# Designing an antibody against a homeodomain-like protein

At the very end of the target sequence sits an arginine, on a short tail beyond the helices, and the starting antibody surrounds it with acidic and aromatic side chains. The target is a homeodomain-like domain-containing protein from Actinomycetes, possibly one domain of a longer chain. Nothing here was measured: all structures and effects on binding are computed predictions.

Target: MSDADLSARIRSADPAVGLRAVGALHRLAEQVEAVHVELARAEGWSWEQIGDALGVSRQSIHAKYGKGR

Starting antibody Fv: VH: QVQLEQSGAEVKKPGSSVKVSCKASGPFSGFHVISWVRQAPGQGLEWMGRIITVKGKANYAQKFQGRVTFTADKSTATSYMELRSLKSEDTAVYYCARFYFDPDGTPVNVWGLGTTVTVSS VL: DIVMTQSPLSLPVIPGEPASISCRSSQSLLDSDGDNALDWYLQKPGQSPQLLIYLASNRASGVPDRFSGSGSGTDFTLTISRVEAEDVGVYYCLQHLQQASETFGGGTKLEIK

Predicted complex (target, then binder):
Amino acid sequence: MSDADLSARIRSADPAVGLRAVGALHRLAEQVEAVHVELARAEGWSWEQIGDALGVSRQSIHAKYGKGR
Amino acid sequence: QVQLEQSGAEVKKPGSSVKVSCKASGPFSGFHVISWVRQAPGQGLEWMGRIITVKGKANYAQKFQGRVTFTADKSTATSYMELRSLKSEDTAVYYCARFYFDPDGTPVNVWGLGTTVTVSS
Amino acid sequence: DIVMTQSPLSLPVIPGEPASISCRSSQSLLDSDGDNALDWYLQKPGQSPQLLIYLASNRASGVPDRFSGSGSGTDFTLTISRVEAEDVGVYYCLQHLQQASETFGGGTKLEIK
Repeated sequence: MSDADLSARIRSADPAVGLRAVGALHRLAEQVEAVHVELARAEGWSWEQIGDALGVSRQSIHAKYGKGR
Repeated sequence: QVQLEQSGAEVKKPGSSVKVSCKASGPFSGFHVISWVRQAPGQGLEWMGRIITVKGKANYAQKFQGRVTFTADKSTATSYMELRSLKSEDTAVYYCARFYFDPDGTPVNVWGLGTTVTVSS
Repeated sequence: DIVMTQSPLSLPVIPGEPASISCRSSQSLLDSDGDNALDWYLQKPGQSPQLLIYLASNRASGVPDRFSGSGSGTDFTLTISRVEAEDVGVYYCLQHLQQASETFGGGTKLEIK
């Protein structure tokens, strides 16, 4: 899905289109997060640094990923 | 789910080099951390190093420092391990592997099937 | 570099009986978050290695309950509560305390008596 397509859907007057777009945004955000958490850890980032970058607590991000590495 | 496809078996002479490929599939395939691990016949697993493919940044086990080079081609999602100055004790199966997170934060570990490299005169 | 020592080298077992495999590190694997950077792998005959346990005690997806990991710091144990025929293979521990430098243990071959 292109950036233009997604941008149009989040501004739709049809709530069915808008809500499906919100679902797609959540899935994309989770995927992009997982990729960059892997990269950050490989580069030696602490869970505190990752949390700060994501705007969440160290505890929250460590609970989600810390069981994996 | 990511899959790792490795190049075929190689027979090499002492003193030569070998370059093994590892192609990743799936989304964000250019953003992988790829580990290289070898196993000589009848022996255990030996960690060789890893590469952060998006950066081309590699770290090598001390035993291989100076003899091995990891590279990556982001456009083809392929990583390479080149081992130089081959000796008979380099005869082994060479694996690429990845440990990553799915979107739920659950760890996923994937290994290639291995590439047999035989070094003989 | 961190040295990893596994014992025993070979472990013959009777199906249905428990088994334990030891892994010791030359320095503590406990990181600043309280996690032990120690994983367990199984390599079944003719196959690539597969992850069993990560961070000392967490079972990987699809791994049966009979596998458990324990220990902290420098001493770690993999326990199989009831060995089945499909569990045969070579077990390896792996330390990854500093992700730029990892080390496998020497391996423990589990065999059916």

H: marks the binder's heavy chain and L: its light chain, while target residues have no prefix. Numbering is sequential along each chain, not by an antibody scheme.

The heavy chain lies along the target helix carrying V35 and E38. The light chain meets W47, R58 and H62, and both chains reach the tail, K67 to R69. In each round, a script makes replacements in the baseline, the best design so far.

## The CDR3 loops and their neighbours

Round 1 makes H:R98Q and H:G105S in CDR-H3. H:R98 forms a salt bridge with E38, and H:G105 grazes K64 and Y65. Would predicted binding suffer?

Prediction: Yes, it would suffer. H:S105 settles against K64 and Y65, but neutral H:Q98 cannot keep the salt bridge, and H:P103 loses its backbone hydrogen bond to K64. Lost charge pairing, a reshaped loop or both could be responsible.

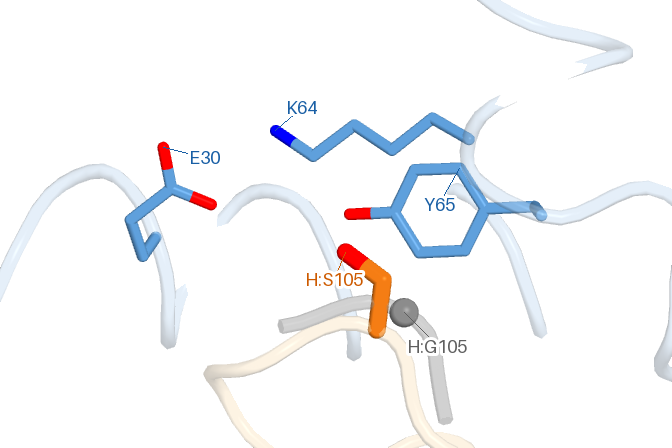
H:G105S with E30, K64 and Y65; in the close-ups, the old side chain is gray, the new one orange and target residues blue. These views use one predicted model apiece and draw its polar contacts as dashes; the text counts only contacts that most of the models share.

Round 2 makes L:Q99K in CDR-L3, where the glutamine only brushes R41 and A42. Does this leave binding intact?

Prediction: Yes, essentially untouched. The lysine is just as peripheral, which probably explains the indifference. The starting design remains the baseline.

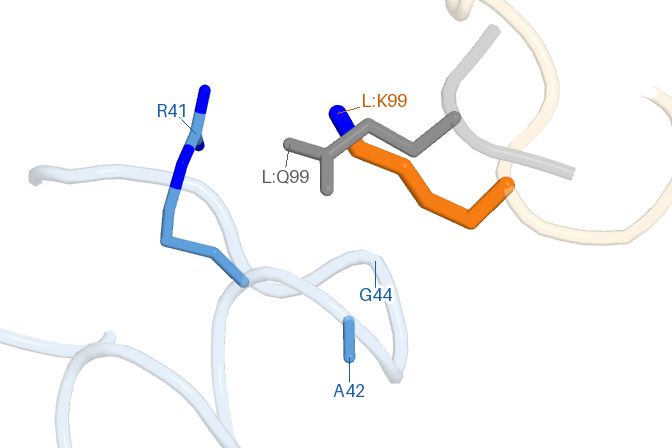
L:Q99K with R41, A42 and G44.

Round 3 pairs H:F101L with L:D33S. H:F101, in CDR-H3, rests among V37, E38, Y65 and G68. L:D33, in CDR-L1, lies against W47 and forms a salt bridge with R58. Does the pair favour or disfavour binding?

Prediction: It disfavours binding. The complex cannot be placed reliably, so the new contacts are unknown. Giving up a broad aromatic surface and a charge pair together may be too costly.

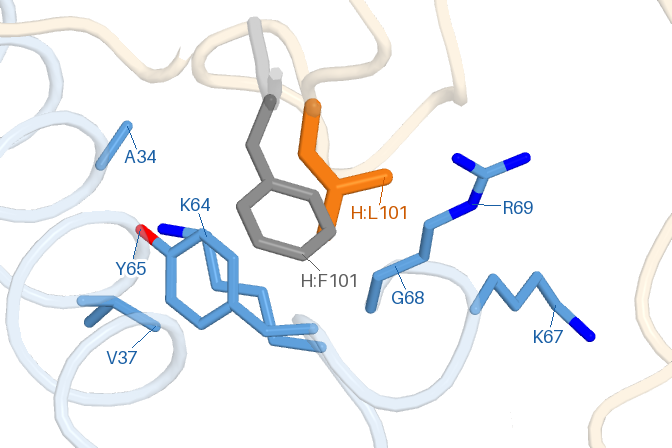
H:F101L with target residues including V37, Y65 and G68.

Round 4 reverses one charge with L:D33K and adds another with L:H96E. L:D33 meets W47 and R58, while L:H96, in CDR-L3, leans on R69. Is this an improvement on the baseline?

Prediction: No, a step backward. Again the pose is too uncertain to read. A lysine facing R58 would be expected to repel it, though the two replacements cannot be judged separately.

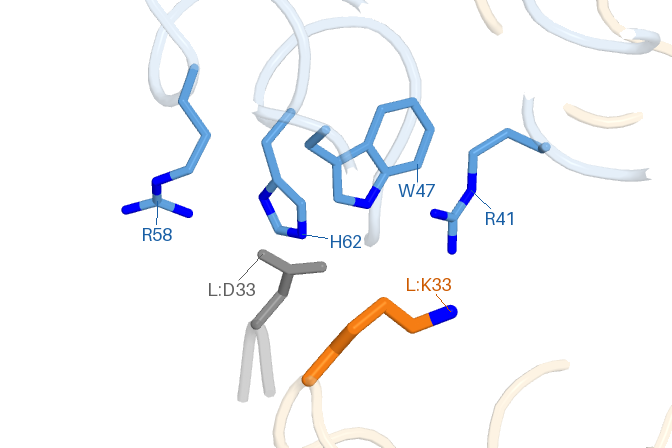
L:D33K with R41, W47, R58 and H62.

Round 5 makes H:Y100Q and H:D104Y in CDR-H3. H:Y100 scarcely reaches E38, and H:D104 sits near the like-charged E30. What is the binding outcome?

Prediction: A reduction. H:Q100 stays marginal at E38, H:Y104 skims K64, and H:P103 slips off E30 and Q31. Removing an apparent repulsion may have come at the expense of the loop's fit.

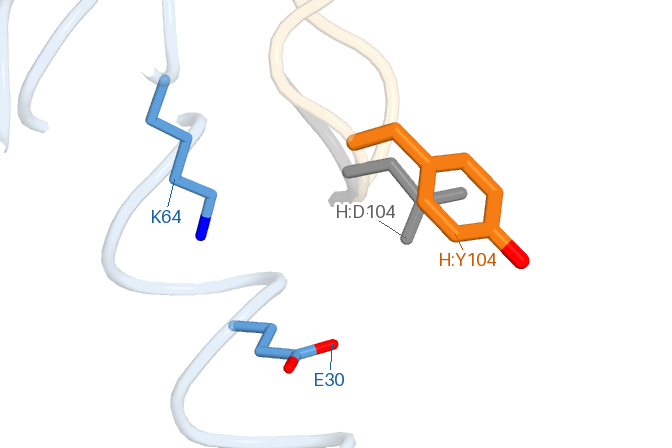
H:D104Y with E30 and K64.

## The CDR1 loops and the target's tail

Round 6 combines H:F28Y with L:D35T. H:F28, in CDR-H1, covers Q31, V32 and V35, while L:D35, in CDR-L1, hydrogen-bonds to H62. Is this variant a weaker or stronger partner?

Prediction: Weaker, it appears. H:Y28 keeps Q31 and V35 but loses V32, and L:T35 only grazes H62 and G66. A hydroxyl may suit the valine patch poorly, and threonine may be a poor substitute for the carboxylate at H62.

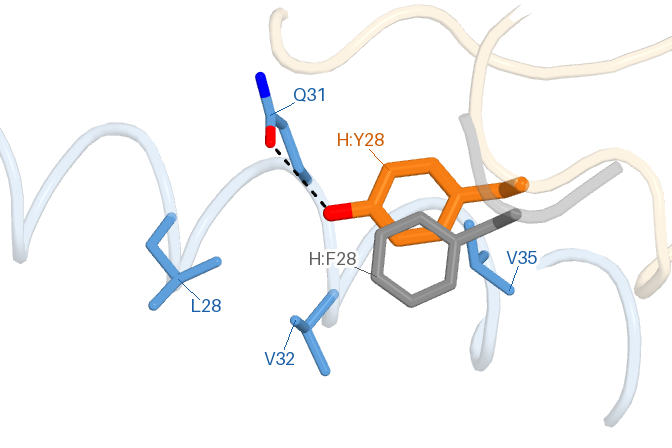
H:F28Y with L28, Q31, V32 and V35.

Round 7 makes L:Y54Q, in the framework just before CDR-L2. The tyrosine lies against K67 and G68. Would predicted binding suffer?

Prediction: No, it would actually improve. L:Q54 makes only light contact with the tail, but nearby L:N58 now rests against K67 and hydrogen-bonds to its backbone. Removing the ring plausibly lets the tail settle closer to CDR-L2. L:Y54Q joins the baseline.

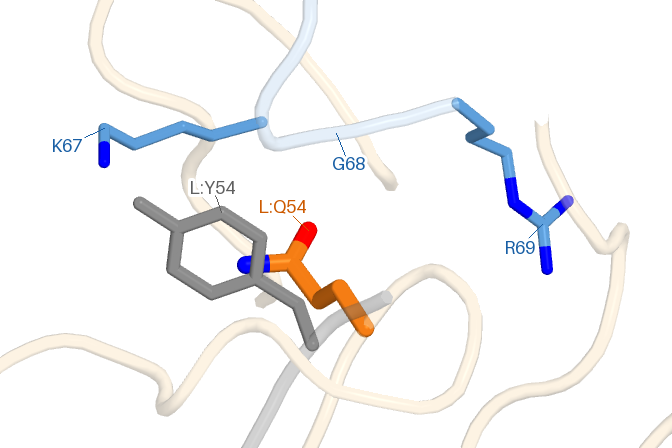
L:Y54Q with K67, G68 and R69.

Round 8 makes L:Q54Y and L:Q99H. L:Q54 skims the tail, and in this baseline L:Q99 hydrogen-bonds to the backbone of R41. Does the pair leave binding intact?

Prediction: No, it impairs binding. The restored tyrosine contacts G68, and L:N58 loses its bond to K67, consistent with round 7. L:H99 also lacks the bond to R41, so either replacement may contribute.

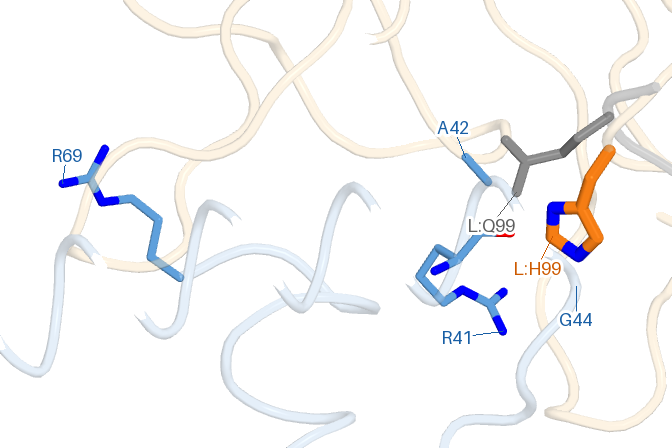
L:Q99H with R41, A42, G44 and R69.

Round 9 makes H:F31S and H:F101I. H:F31, in CDR-H1, sits against V35, and H:F101 against V37, E38 and Y65. Does this favour or disfavour binding?

Prediction: It disfavours binding. H:S31 hardly reaches the helix, and H:I101 shifts to Y65, K67 and G68. The light chain gains hydrogen bonds to W47, K67 and R69, but other contacts go, including a salt bridge from L:D33 to R41. The gains apparently cannot replace aromatic cover on the helix.

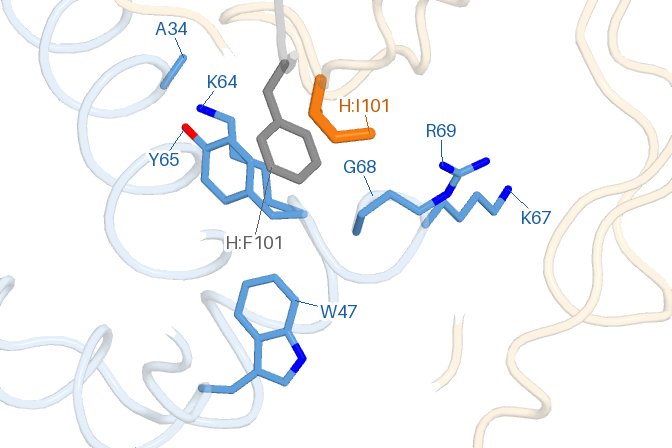
H:F101I with target residues including Y65, K67 and G68.

Round 10 makes H:F31W and L:D33F. H:F31 touches V35. L:D33 lies against W47, forms salt bridges with R41 and R58, and hydrogen-bonds to R58 through the backbone. Is this an improvement on the baseline?

Prediction: No, a step backward. H:W31 finds no partner beyond V35. L:F33 fits against W47, R58 and H62 but forfeits the polar bonds. A site flanked by arginines probably prefers an acid, as the earlier serine and lysine variants also suggest.

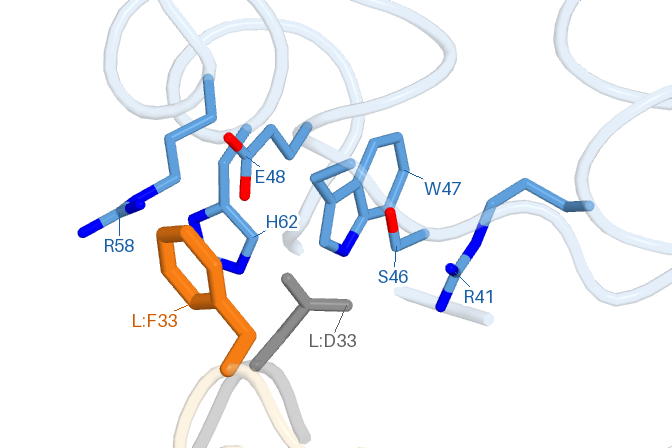
L:D33F with target residues including R41, W47, R58 and H62.

## CDR-H3 and the surroundings of E38

Round 11 makes H:G105E alone. The glycine passes lightly by K64 and Y65. What is the binding outcome?

Prediction: A reduction. The glutamate finds no lasting partner. L:Q54 gains contact with G68, but H:P103 leaves E30 and H:P107 leaves G68. Glycine may permit a loop shape that side chains disturb, which would also fit the serine in round 1.

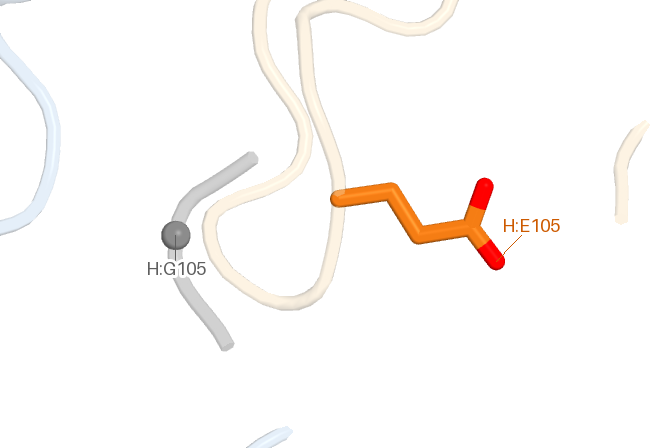
H:G105E, with the old binder laid onto the new pose and no target residue close enough to draw.

Round 12 pairs H:H32N with L:Q99K. H:H32, in CDR-H1, is at the fringe of E38, and L:Q99 hydrogen-bonds to the backbone of R41. Is this variant a weaker or stronger partner?

Prediction: Stronger, it appears. The contacts do not explain why: H:N32 remains marginal, and L:K99 trades the hydrogen bond for a position near like-charged R41. L:Q99K was neutral in round 2, but on another baseline, so H:H32N cannot take sole credit. Both are carried forward.

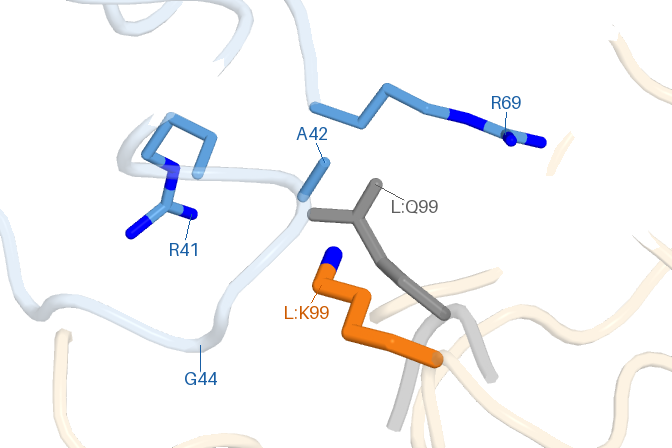
L:Q99K with R41, A42, G44 and R69.

Round 13 makes H:Y100W and H:F101G. H:Y100 brushes E38, while H:F101 spans V37, E38, Y65 and G68. Would predicted binding suffer?

Prediction: Yes, severely. H:W100 reaches E38, A42 and R69, but H:G101 holds no stable contact. H:V33 loses both its backbone hydrogen bond to E38 and its contact with A42, and H:P103 leaves E30. The missing phenylalanine is a likely cause, although the bulky tryptophan could also displace its neighbours.

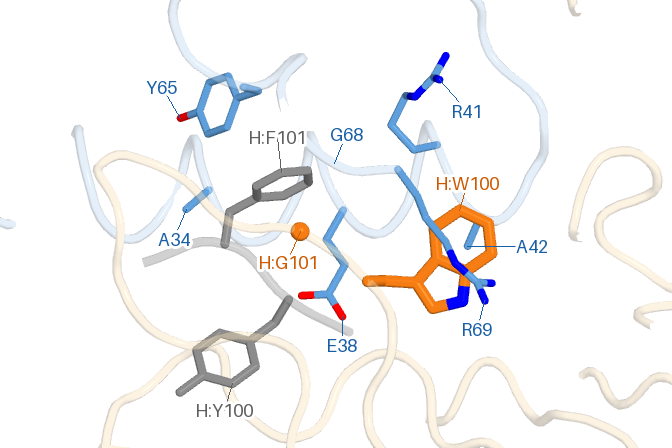
H:F101G and H:Y100W with target residues including E38, A42, Y65 and R69.

Round 14 makes H:R98Q and L:N58I. H:R98 pairs with E38, and L:N58 rests against K67 and hydrogen-bonds to its backbone. Does this leave binding intact?

Prediction: No, it impairs binding. H:Q98 loses the salt bridge, and H:V33 lets go of E38 and A42. L:I58 still touches K67, but its side chain cannot hydrogen-bond. Polar links on both chains disappear, and either loss could matter.

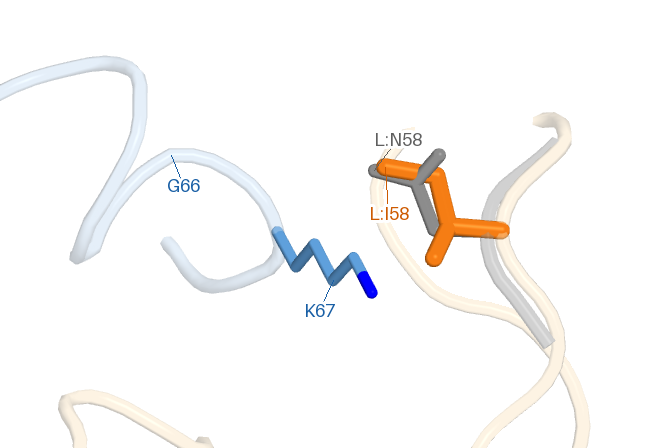
L:N58I with G66 and K67.

## The helix edge and the light chain at the tail

Round 15 makes H:R50N and H:D102Y. H:R50, in CDR-H2, hydrogen-bonds to the backbone of A42, and H:D102, in CDR-H3, grazes A34. Does the pair favour or disfavour binding?

Prediction: It does neither. H:N50 loses steady contact, and H:Y102 only skims A34 and Y65. Nearby aromatics gain some contacts, such as H:F31 with H36, and lose others, such as H:F28 with V32. These shifts may cancel out, and the baseline is unchanged.

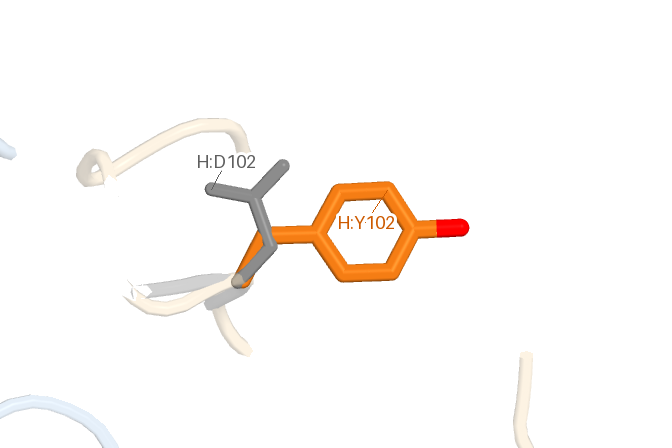
H:D102Y, with no target residue close enough to draw.

Round 16 introduces leucines through H:D102L and L:Q54L. H:D102 is just within reach of A34, and L:Q54 of K67, G68 and R69. Is this an improvement on the baseline?

Prediction: Yes, an improvement. Contacts remain light and say little about why: H:L102 brushes A34 and Y65, and L:L54 the same stretch of tail. Leucine may be easier to shield from water than the polar groups it replaces, but neither change is isolated. Both enter the baseline.

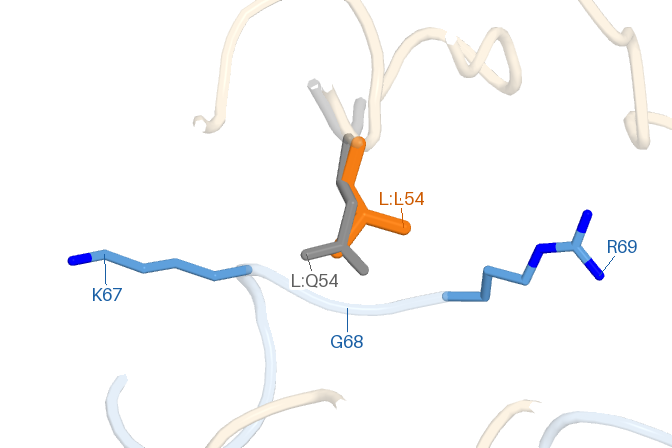
L:Q54L with K67, G68 and R69.

Round 17 makes H:D104Q and L:H96E. H:D104 now grazes K64, and L:H96 leans on R69. What is the binding outcome?

Prediction: A reduction. H:Q104 stays marginal. L:E96 forms a salt bridge with R69, and L:L54 also meets that arginine, but L:D39 loses its own bridge to it. L:K99 ends up near like-charged R69, and L:N58 loses its bond to K67. The extra acid seems to displace an existing partner instead of reinforcing it.

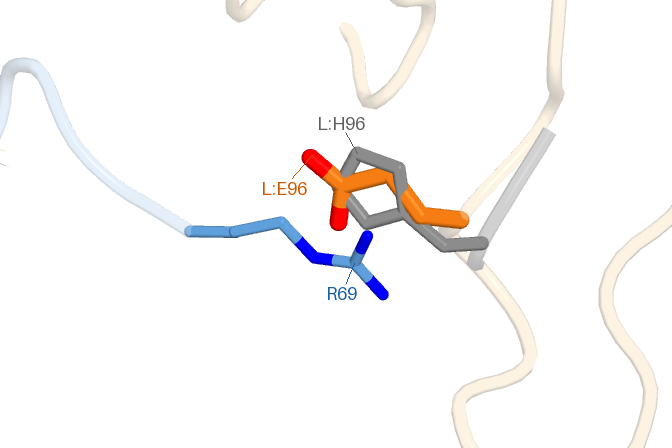
L:H96E with R69.

## What this target wants from a binder

The best design comes from round 16 and carries H:H32N, H:D102L, L:Y54L and L:Q99K. It is predicted to bind far better than the start, with a confidently modelled interface.

Final design: VH: QVQLEQSGAEVKKPGSSVKVSCKASGPFSGFNVISWVRQAPGQGLEWMGRIITVKGKANYAQKFQGRVTFTADKSTATSYMELRSLKSEDTAVYYCARFYFLPDGTPVNVWGLGTTVTVSS VL: DIVMTQSPLSLPVIPGEPASISCRSSQSLLDSDGDNALDWYLQKPGQSPQLLILLASNRASGVPDRFSGSGSGTDFTLTISRVEAEDVGVYYCLQHLQKASETFGGGTKLEIK

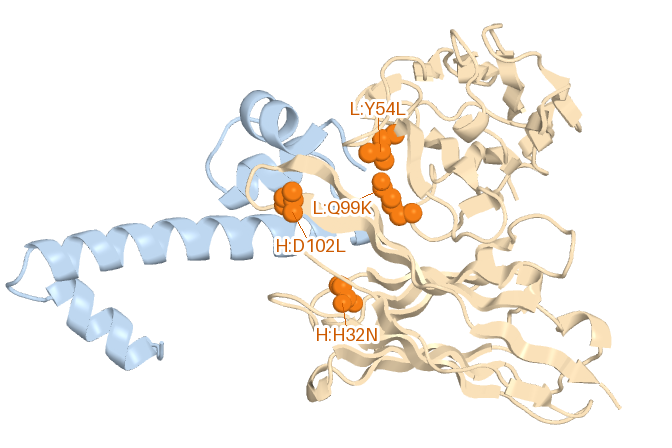
The whole final complex, with the target pale blue, the binder pale orange and side chains that differ from the start as orange spheres.

Along the helix, the predictions favor keeping phenylalanines at H:F28 and H:F31 over the valine patch, and especially at H:F101 between V37 and Y65. They favor positive charges facing its glutamates, with H:R98 at E38 and the untested H:K55 at E43. Glycine at H:G105 appears to support the fit of CDR-H3.

On the light chain, the favored designs keep acids: L:D33 between R41 and R58, L:D35 at H62, and L:D39 and L:E102 at R69, alongside L:H96. The tail seems to prefer a non-aromatic side chain at light position 54, glutamine or leucine, with L:N58 free to hydrogen-bond to the K67 backbone.

The predictions argue against shrinking the phenylalanines, removing established charge pairs or crowding R69 with another acid, though these lessons rest on paired replacements. The modelled gains come from the margins of the interface, with its aromatic and charged core left in place.